# Editing a nanobody against a viral glycosyltransferase

The target is a glycosyltransferase from a viral metagenome, possibly one domain of a larger protein, and the binder is a nanobody. Every structure and change in binding described here is a computational prediction, not an experimental observation.

Target sequence: MNITIGIMSHEPGELLERCLKSLIDIDAGVPYELKLQLTPGTNPENWNRLFAKCNGDLVCMLEDDTAALRPMWLKSLVDTMLRFPDCGLVMPVETKDGIRPDPGFVPWLNKTSQVIQTFGFCNLIRKGIDLKADENLTYFVDIDLAYQIQQANWKCYCNGHVQMLHGATQGRLSNASDIIEKQREDREYLAKKWSLQDAQA

Starting nanobody: EVQLVESGGGLVQAGGSLRLFCAASGFTVSSYSMAWLRQAPGKRREWVALILRAGRTFYADSVKDRFTISRDNAKNTVSLQMNSLKPEDTAIYFCARGEKGGGALWGQGTQVTVSS

Predicted structure:
Amino acid sequence: MNITIGIMSHEPGELLERCLKSLIDIDAGVPYELKLQLTPGTNPENWNRLFAKCNGDLVCMLEDDTAALRPMWLKSLVDTMLRFPDCGLVMPVETKDGIRPDPGFVPWLNKTSQVIQTFGFCNLIRKGIDLKADENLTYFVDIDLAYQIQQANWKCYCNGHVQMLHGATQGRLSNASDIIEKQREDREYLAKKWSLQDAQA
Amino acid sequence: EVQLVESGGGLVQAGGSLRLFCAASGFTVSSYSMAWLRQAPGKRREWVALILRAGRTFYADSVKDRFTISRDNAKNTVSLQMNSLKPEDTAIYFCARGEKGGGALWGQGTQVTVSS
């Protein structure tokens, strides 16, 4: 079972350095190949390029604002993939301070649960699933990939025993009106693509 | 004012070597992650090599074992030693400084042309 960690980054920077340092300093618990996608481009374009060059049977796709916190983190995600034969994707829970889980993940803490939607900061994925990030999207690429996995008759899981540091350098909450408008457009696009109910305004 | 100036590019035959230099001003190179990127005609810009603040290095698969990134703190420069050059290494090479919070500052580039 060969494993690749793929890291998406637009440019070198302190977030990428934090991510890489965490992988150097913290034993993932399994051997892996490391691939970087460090090129300007849209999120889905870079996701597709990175996924294509990851050679493992399992691929851990990381965003560059993610960092490992504890030894054996990747082994634990791999063990979930092996324990549940229908698992196409497993994600950990997020923490923004390295101590407390993000409130949105509290329902999944300390257990392994099937999920319908995923968060893209850290995803261990079966390489053999025919996935392509939708290049029409700016946002919600992770949700779209989760639906593709499920349409291919795989399931997505959250391993609530693993926490990863995600985000929370505060510099990128900018220009809220254009971000909100693009998110609305992409949400409508996704709802049409997957025949989801448009229940809100 | 913060600036990055690349030099050392030129024409070289396949199998040859070149050393690129990135002179930094307005900041100390050892205080930032530094990178080399390249852009070939008609292609997207791609990263080539990365050196972290602590000195650990990473390379794109296409250049691994042929290229070496290093820095000289006394001269405040970052360099890229390029050995066993191939025609596909032909590109404009850019030096970049990683920014806090994402993004990068980069220079105007230096042309490397590898003839067959």

Residues are numbered sequentially along each chain, without an antibody numbering scheme. The nanobody's CDR3 lies along the target's Glu11 to Glu14, while CDR2 covers the helix bearing Glu17, Leu20 and Ile24 and reaches the neighboring strand. The framework also takes part: Trp47 rests on target Leu36 and Leu38, and Arg44 and Asp61 form salt bridges with target Glu45 and Lys35, respectively.

Each step edits the parent sequence, meaning the best nanobody so far, and is compared with it.

## CDR2 and the tip of CDR3

The first edit, L52H, replaces a CDR2 leucine lying against target Glu17 and Leu20. The variant ranks far lower, and the model cannot place it on the target with confidence. A polar ring is probably a poor substitute for leucine on this partly hydrophobic helix face.

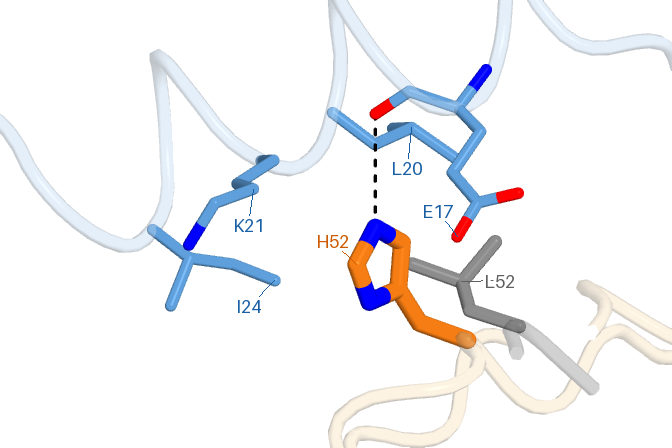
L52H beside Glu17, Leu20, Lys21 and Ile24, with the old side chain gray, the new one orange and target residues blue. These views use one predicted model apiece and draw its polar contacts as dashes; the discussion ignores those that don't recur across predictions.

G101Y adds an aromatic ring in CDR3, where glycine only grazes target Leu15 and Arg172. The ranking is essentially unchanged, so the parent stays. The tyrosine settles against target Gln170, a contact that apparently brings no net benefit.

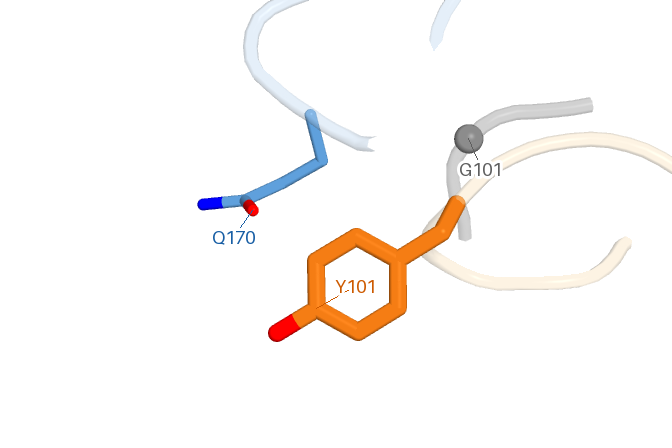
G101Y with target Gln170.

F58I alters the CDR2 phenylalanine that covers target Leu20, Leu34 and Leu36. This design is expected to be a much weaker binder and has no reliable pose. Isoleucine is hydrophobic too, but likely lacks the reach and flat face to span these leucines.

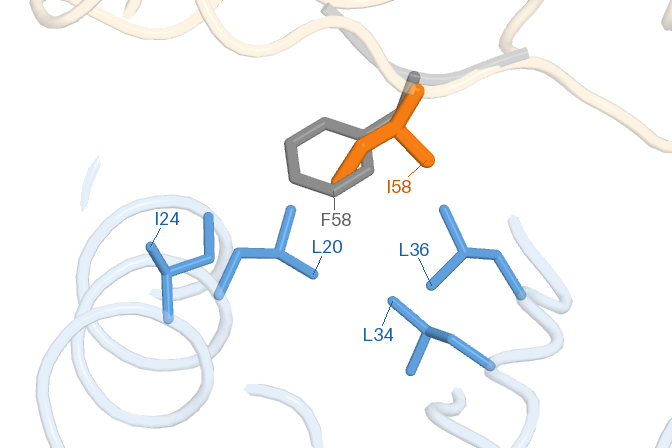
F58I with target Leu20, Ile24, Leu34 and Leu36.

F58W puts a larger ring over the same three leucines. It ranks lower, and its placement is uncertain. With both a smaller and a larger side chain losing ground, the patch seems to select for shape as well as hydrophobicity.

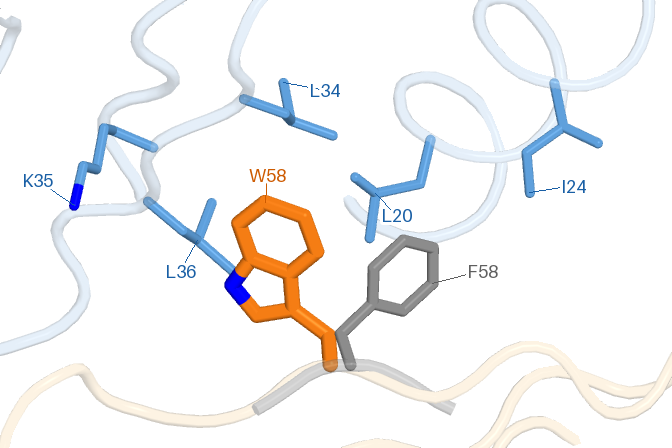
F58W with target Leu20, Ile24, Leu34, Lys35 and Leu36.

## CDR3 along the target's loop

A104I enlarges an alanine that sits against target Glu11 and Pro12 and hydrogen-bonds to Glu11 through its backbone. The prediction is a weaker binder, without a dependable pose. A branched side chain may crowd the close approach that this bond requires.

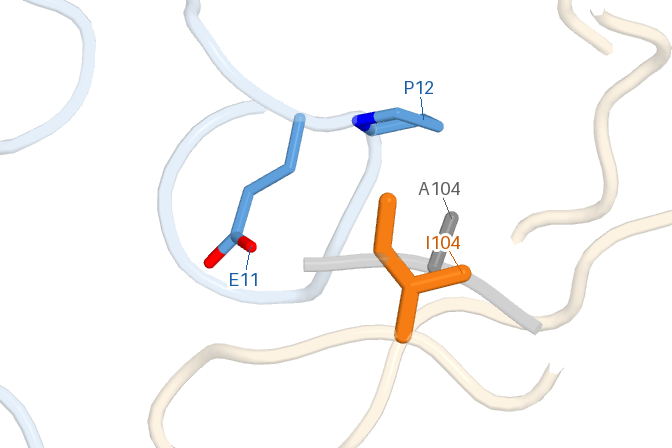
A104I with target Glu11 and Pro12.

G102K places a positive charge in CDR3, where glycine just brushes target Arg172. The design ranks far higher and becomes the parent sequence. The lysine only skims target Glu11, so direct contacts do not explain the gain, though attraction to this acidic region may contribute.

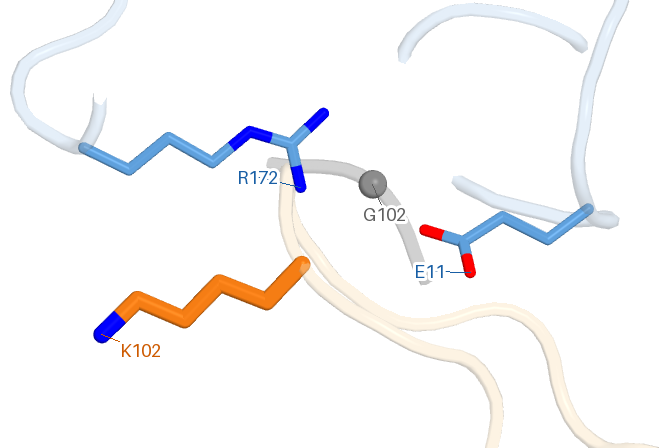
G102K with target Glu11 and Arg172.

G98S changes another CDR3 glycine, one in faint contact with target Pro12 and Gly13. The result is expected to be a stronger binder, and the edit is carried forward. Ser98 fits against target Gly13 and Glu14. Nearby, nanobody Gly101 gains backbone-to-backbone hydrogen bonds with target Glu14 and Leu15, and Lys102 comes to rest on Leu15, while Gly103 loses its backbone bond to Glu11. Serine may steady the flexible CDR3 in a shape that matches the target's backbone.

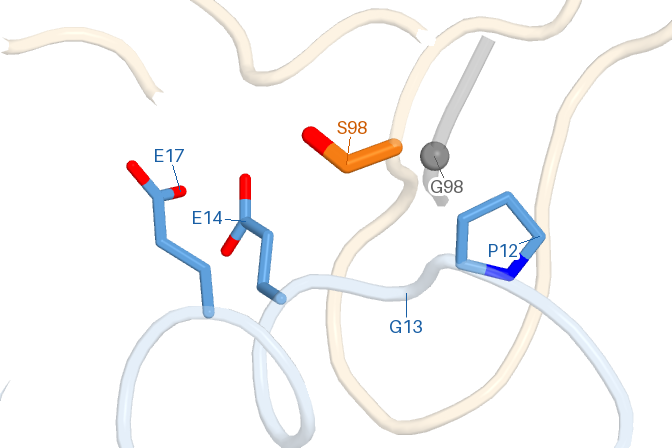
G98S with target Pro12, Gly13, Glu14 and Glu17.

## The hydrophobic patch and the surroundings of target Pro12

F58P returns to the CDR2 phenylalanine, which now lies on target Leu20, Ile24 and Leu34. The variant ranks far lower and finds no convincing pose. Like isoleucine, proline probably covers too little of the patch, and it may also distort the nanobody's backbone.

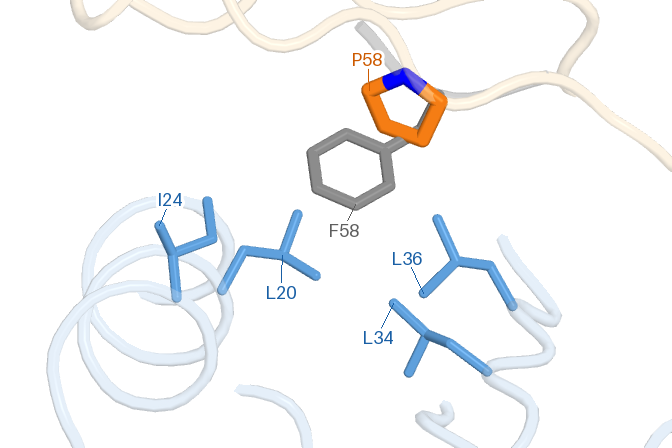
F58P laid onto the parent's pose, with target Leu20, Ile24, Leu34 and Leu36.

A96L lengthens an alanine at the base of CDR3 that hardly meets target Pro12. A much weaker binder is predicted, with no trustworthy placement. The alanine's sparse contacts do not show why, but leucine may disturb the footing of the loop.

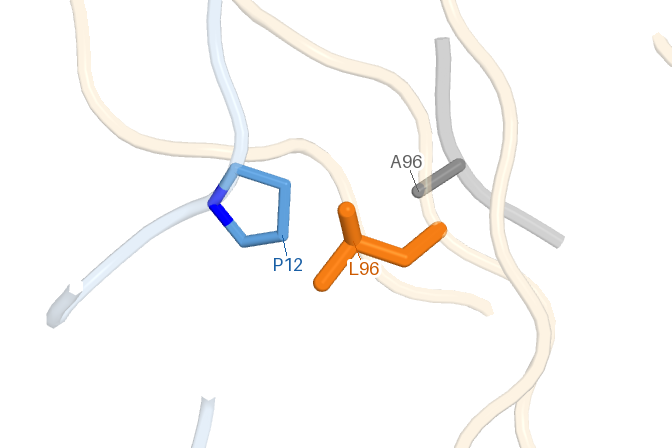
A96L with target Pro12.

L50F swaps a CDR2 leucine in light contact with target Pro12, Leu16 and Leu20 for an aromatic ring. It ranks far lower, and the model settles on no clear pose. Although the surroundings are hydrophobic, the gap may be too tight for a rigid ring.

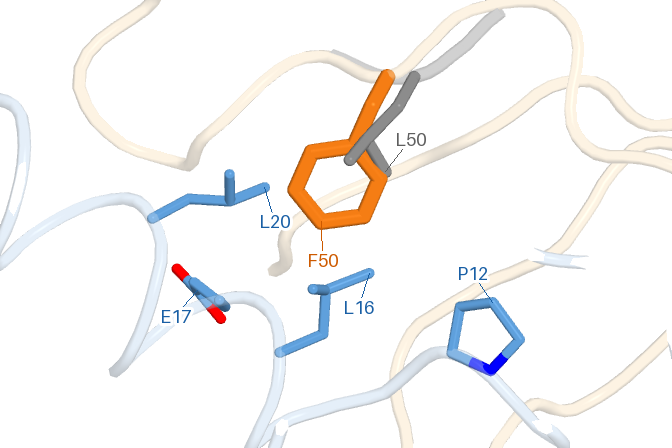
L50F with target Pro12, Leu16, Glu17 and Leu20.

## The acidic rim and the loops facing it

K102L removes the lysine, which in the current parent lies against target Leu15 and Asp65 and forms salt bridges with Asp64 and Asp65. The variant is expected to be a far weaker binder, and its pose is unresolved. Leucine could offer hydrophobic contact but cannot pair with the aspartates, which suggests that charge is central to lysine's advantage over both leucine and glycine.

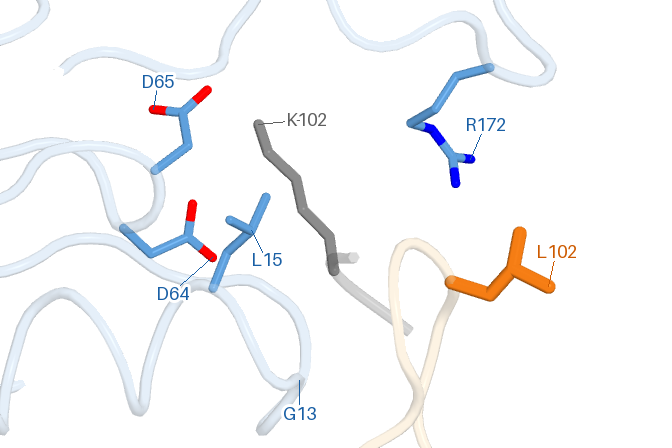
K102L laid onto the parent's pose, with target Gly13, Leu15, Asp64, Asp65 and Arg172.

A104T revisits the alanine that touches target Glu11 and Pro12 and bonds to Glu11 through its backbone. The design ranks far lower and cannot be positioned reliably. Threonine is polar and isoleucine is not, yet both branch next to the backbone, so crowding is the likelier shared cause.

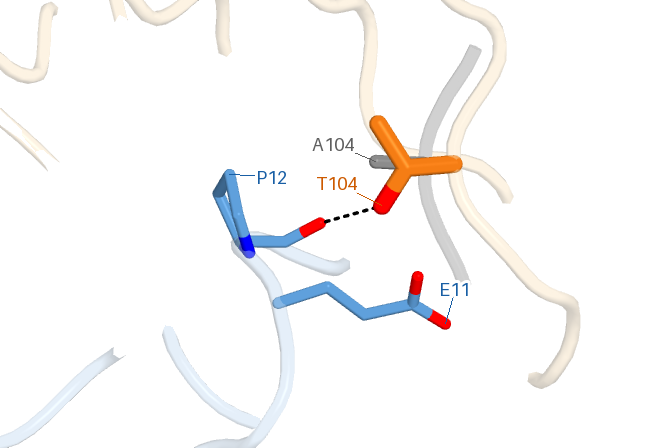
A104T with target Glu11 and Pro12.

R53L replaces a CDR2 arginine that forms salt bridges with target Glu14 and Glu17, and also leans on Glu17 and bonds to it through the backbone. The model predicts a much weaker binder and offers no firm pose. A neutral side chain presumably leaves these glutamates without their charged partner.

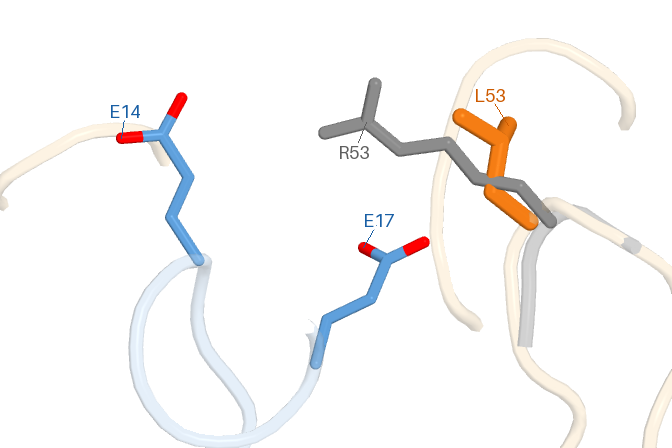
R53L with target Glu14 and Glu17.

E99R reverses the charge of a CDR3 residue whose backbone hydrogen-bonds to that of target Glu14. It ranks far lower. Arg99 makes no lasting contact with the target, nanobody Ser98 leaves Glu14, and Gly101 and Lys102 lose their contacts with Leu15. A new hydrogen bond from nanobody Ser33 to target Glu17 does not compensate. CDR3 appears to shift out of place, so added positive charge is not automatically useful near this acidic surface.

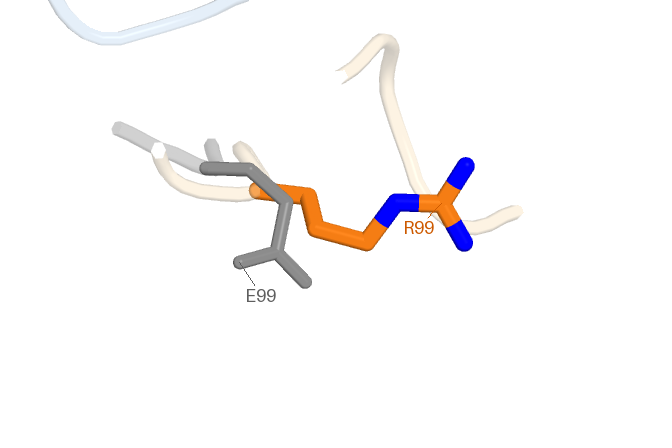
E99R, with no target residue close enough to be drawn.

S33L puts a hydrophobic side chain in CDR1, where serine scarcely reaches target Pro12 and Glu17. This design is expected to be a much stronger binder and takes over as the parent sequence. Leu33 presses against both residues, probably filling a gap between the proline ring and the glutamate's carbon chain.

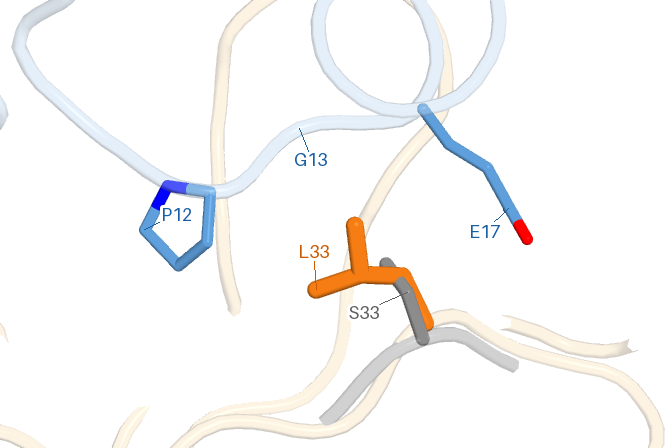
S33L with target Pro12, Gly13 and Glu17.

K100N neutralizes a CDR3 lysine that now only brushes target Glu14 and Gln170. The variant ranks about level with the parent, which is retained. Asparagine still grazes Glu14, and nanobody Trp106 loses a hydrogen bond to target Glu11. This lysine's charge seems to matter little, perhaps because it has no close partner.

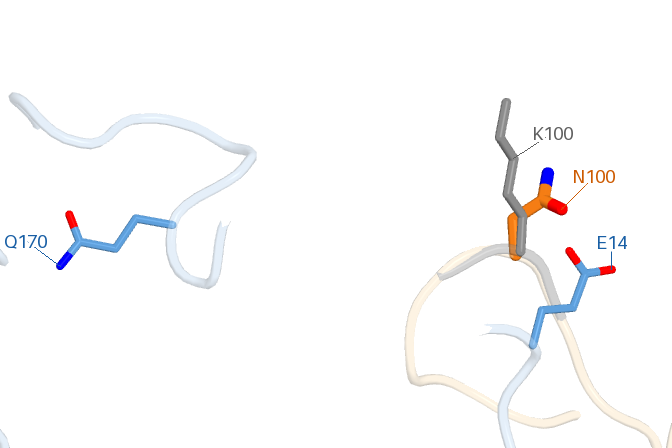
K100N with target Glu14 and Gln170.

## The complex as a whole

The best design carries S33L, G98S and G102K. It ranks far higher than the starting nanobody, and its interface is predicted with confidence.

Final nanobody: EVQLVESGGGLVQAGGSLRLFCAASGFTVSSYLMAWLRQAPGKRREWVALILRAGRTFYADSVKDRFTISRDNAKNTVSLQMNSLKPEDTAIYFCARSEKGKGALWGQGTQVTVSS

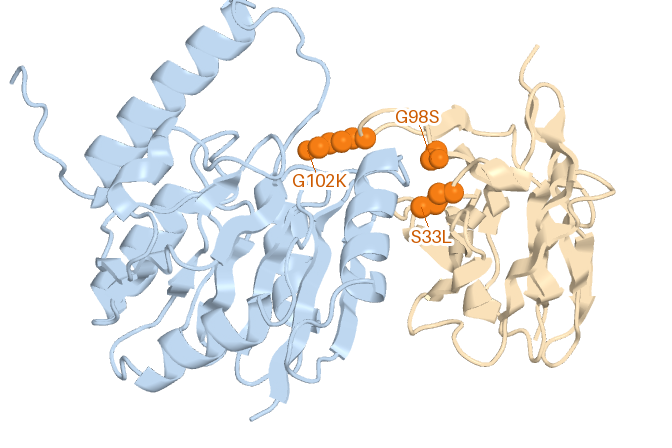
The final complex, with the target pale blue, the nanobody pale orange and side chains that differ from the start as orange spheres.

## What the target asks of a binder

The predictions favor well-fitted hydrophobic side chains: the binder's Phe58 over target Leu20, Ile24 and Leu34, Leu52 against the helix, and Leu33 between target Pro12 and Glu17. They favor positive charge where it has an acidic partner, with the binder's Lys102 at target Asp64 and Asp65 and Arg53 at Glu17. In CDR3, the binder's Ser98, Glu99 and a small Ala104 go with a close backbone fit along target Glu11 to Leu15. Framework Arg44, Trp47 and Asp61 keep their contacts in the final model, although no step tests them.

Binder positions 100 and 101 tolerate the substitutions tried, without benefit. The predictions argue against extra bulk at 50, 96 and 104, histidine at 52, arginine at 99, removing the charge at 53 or 102, and trading Phe58 for either a smaller or a larger side chain.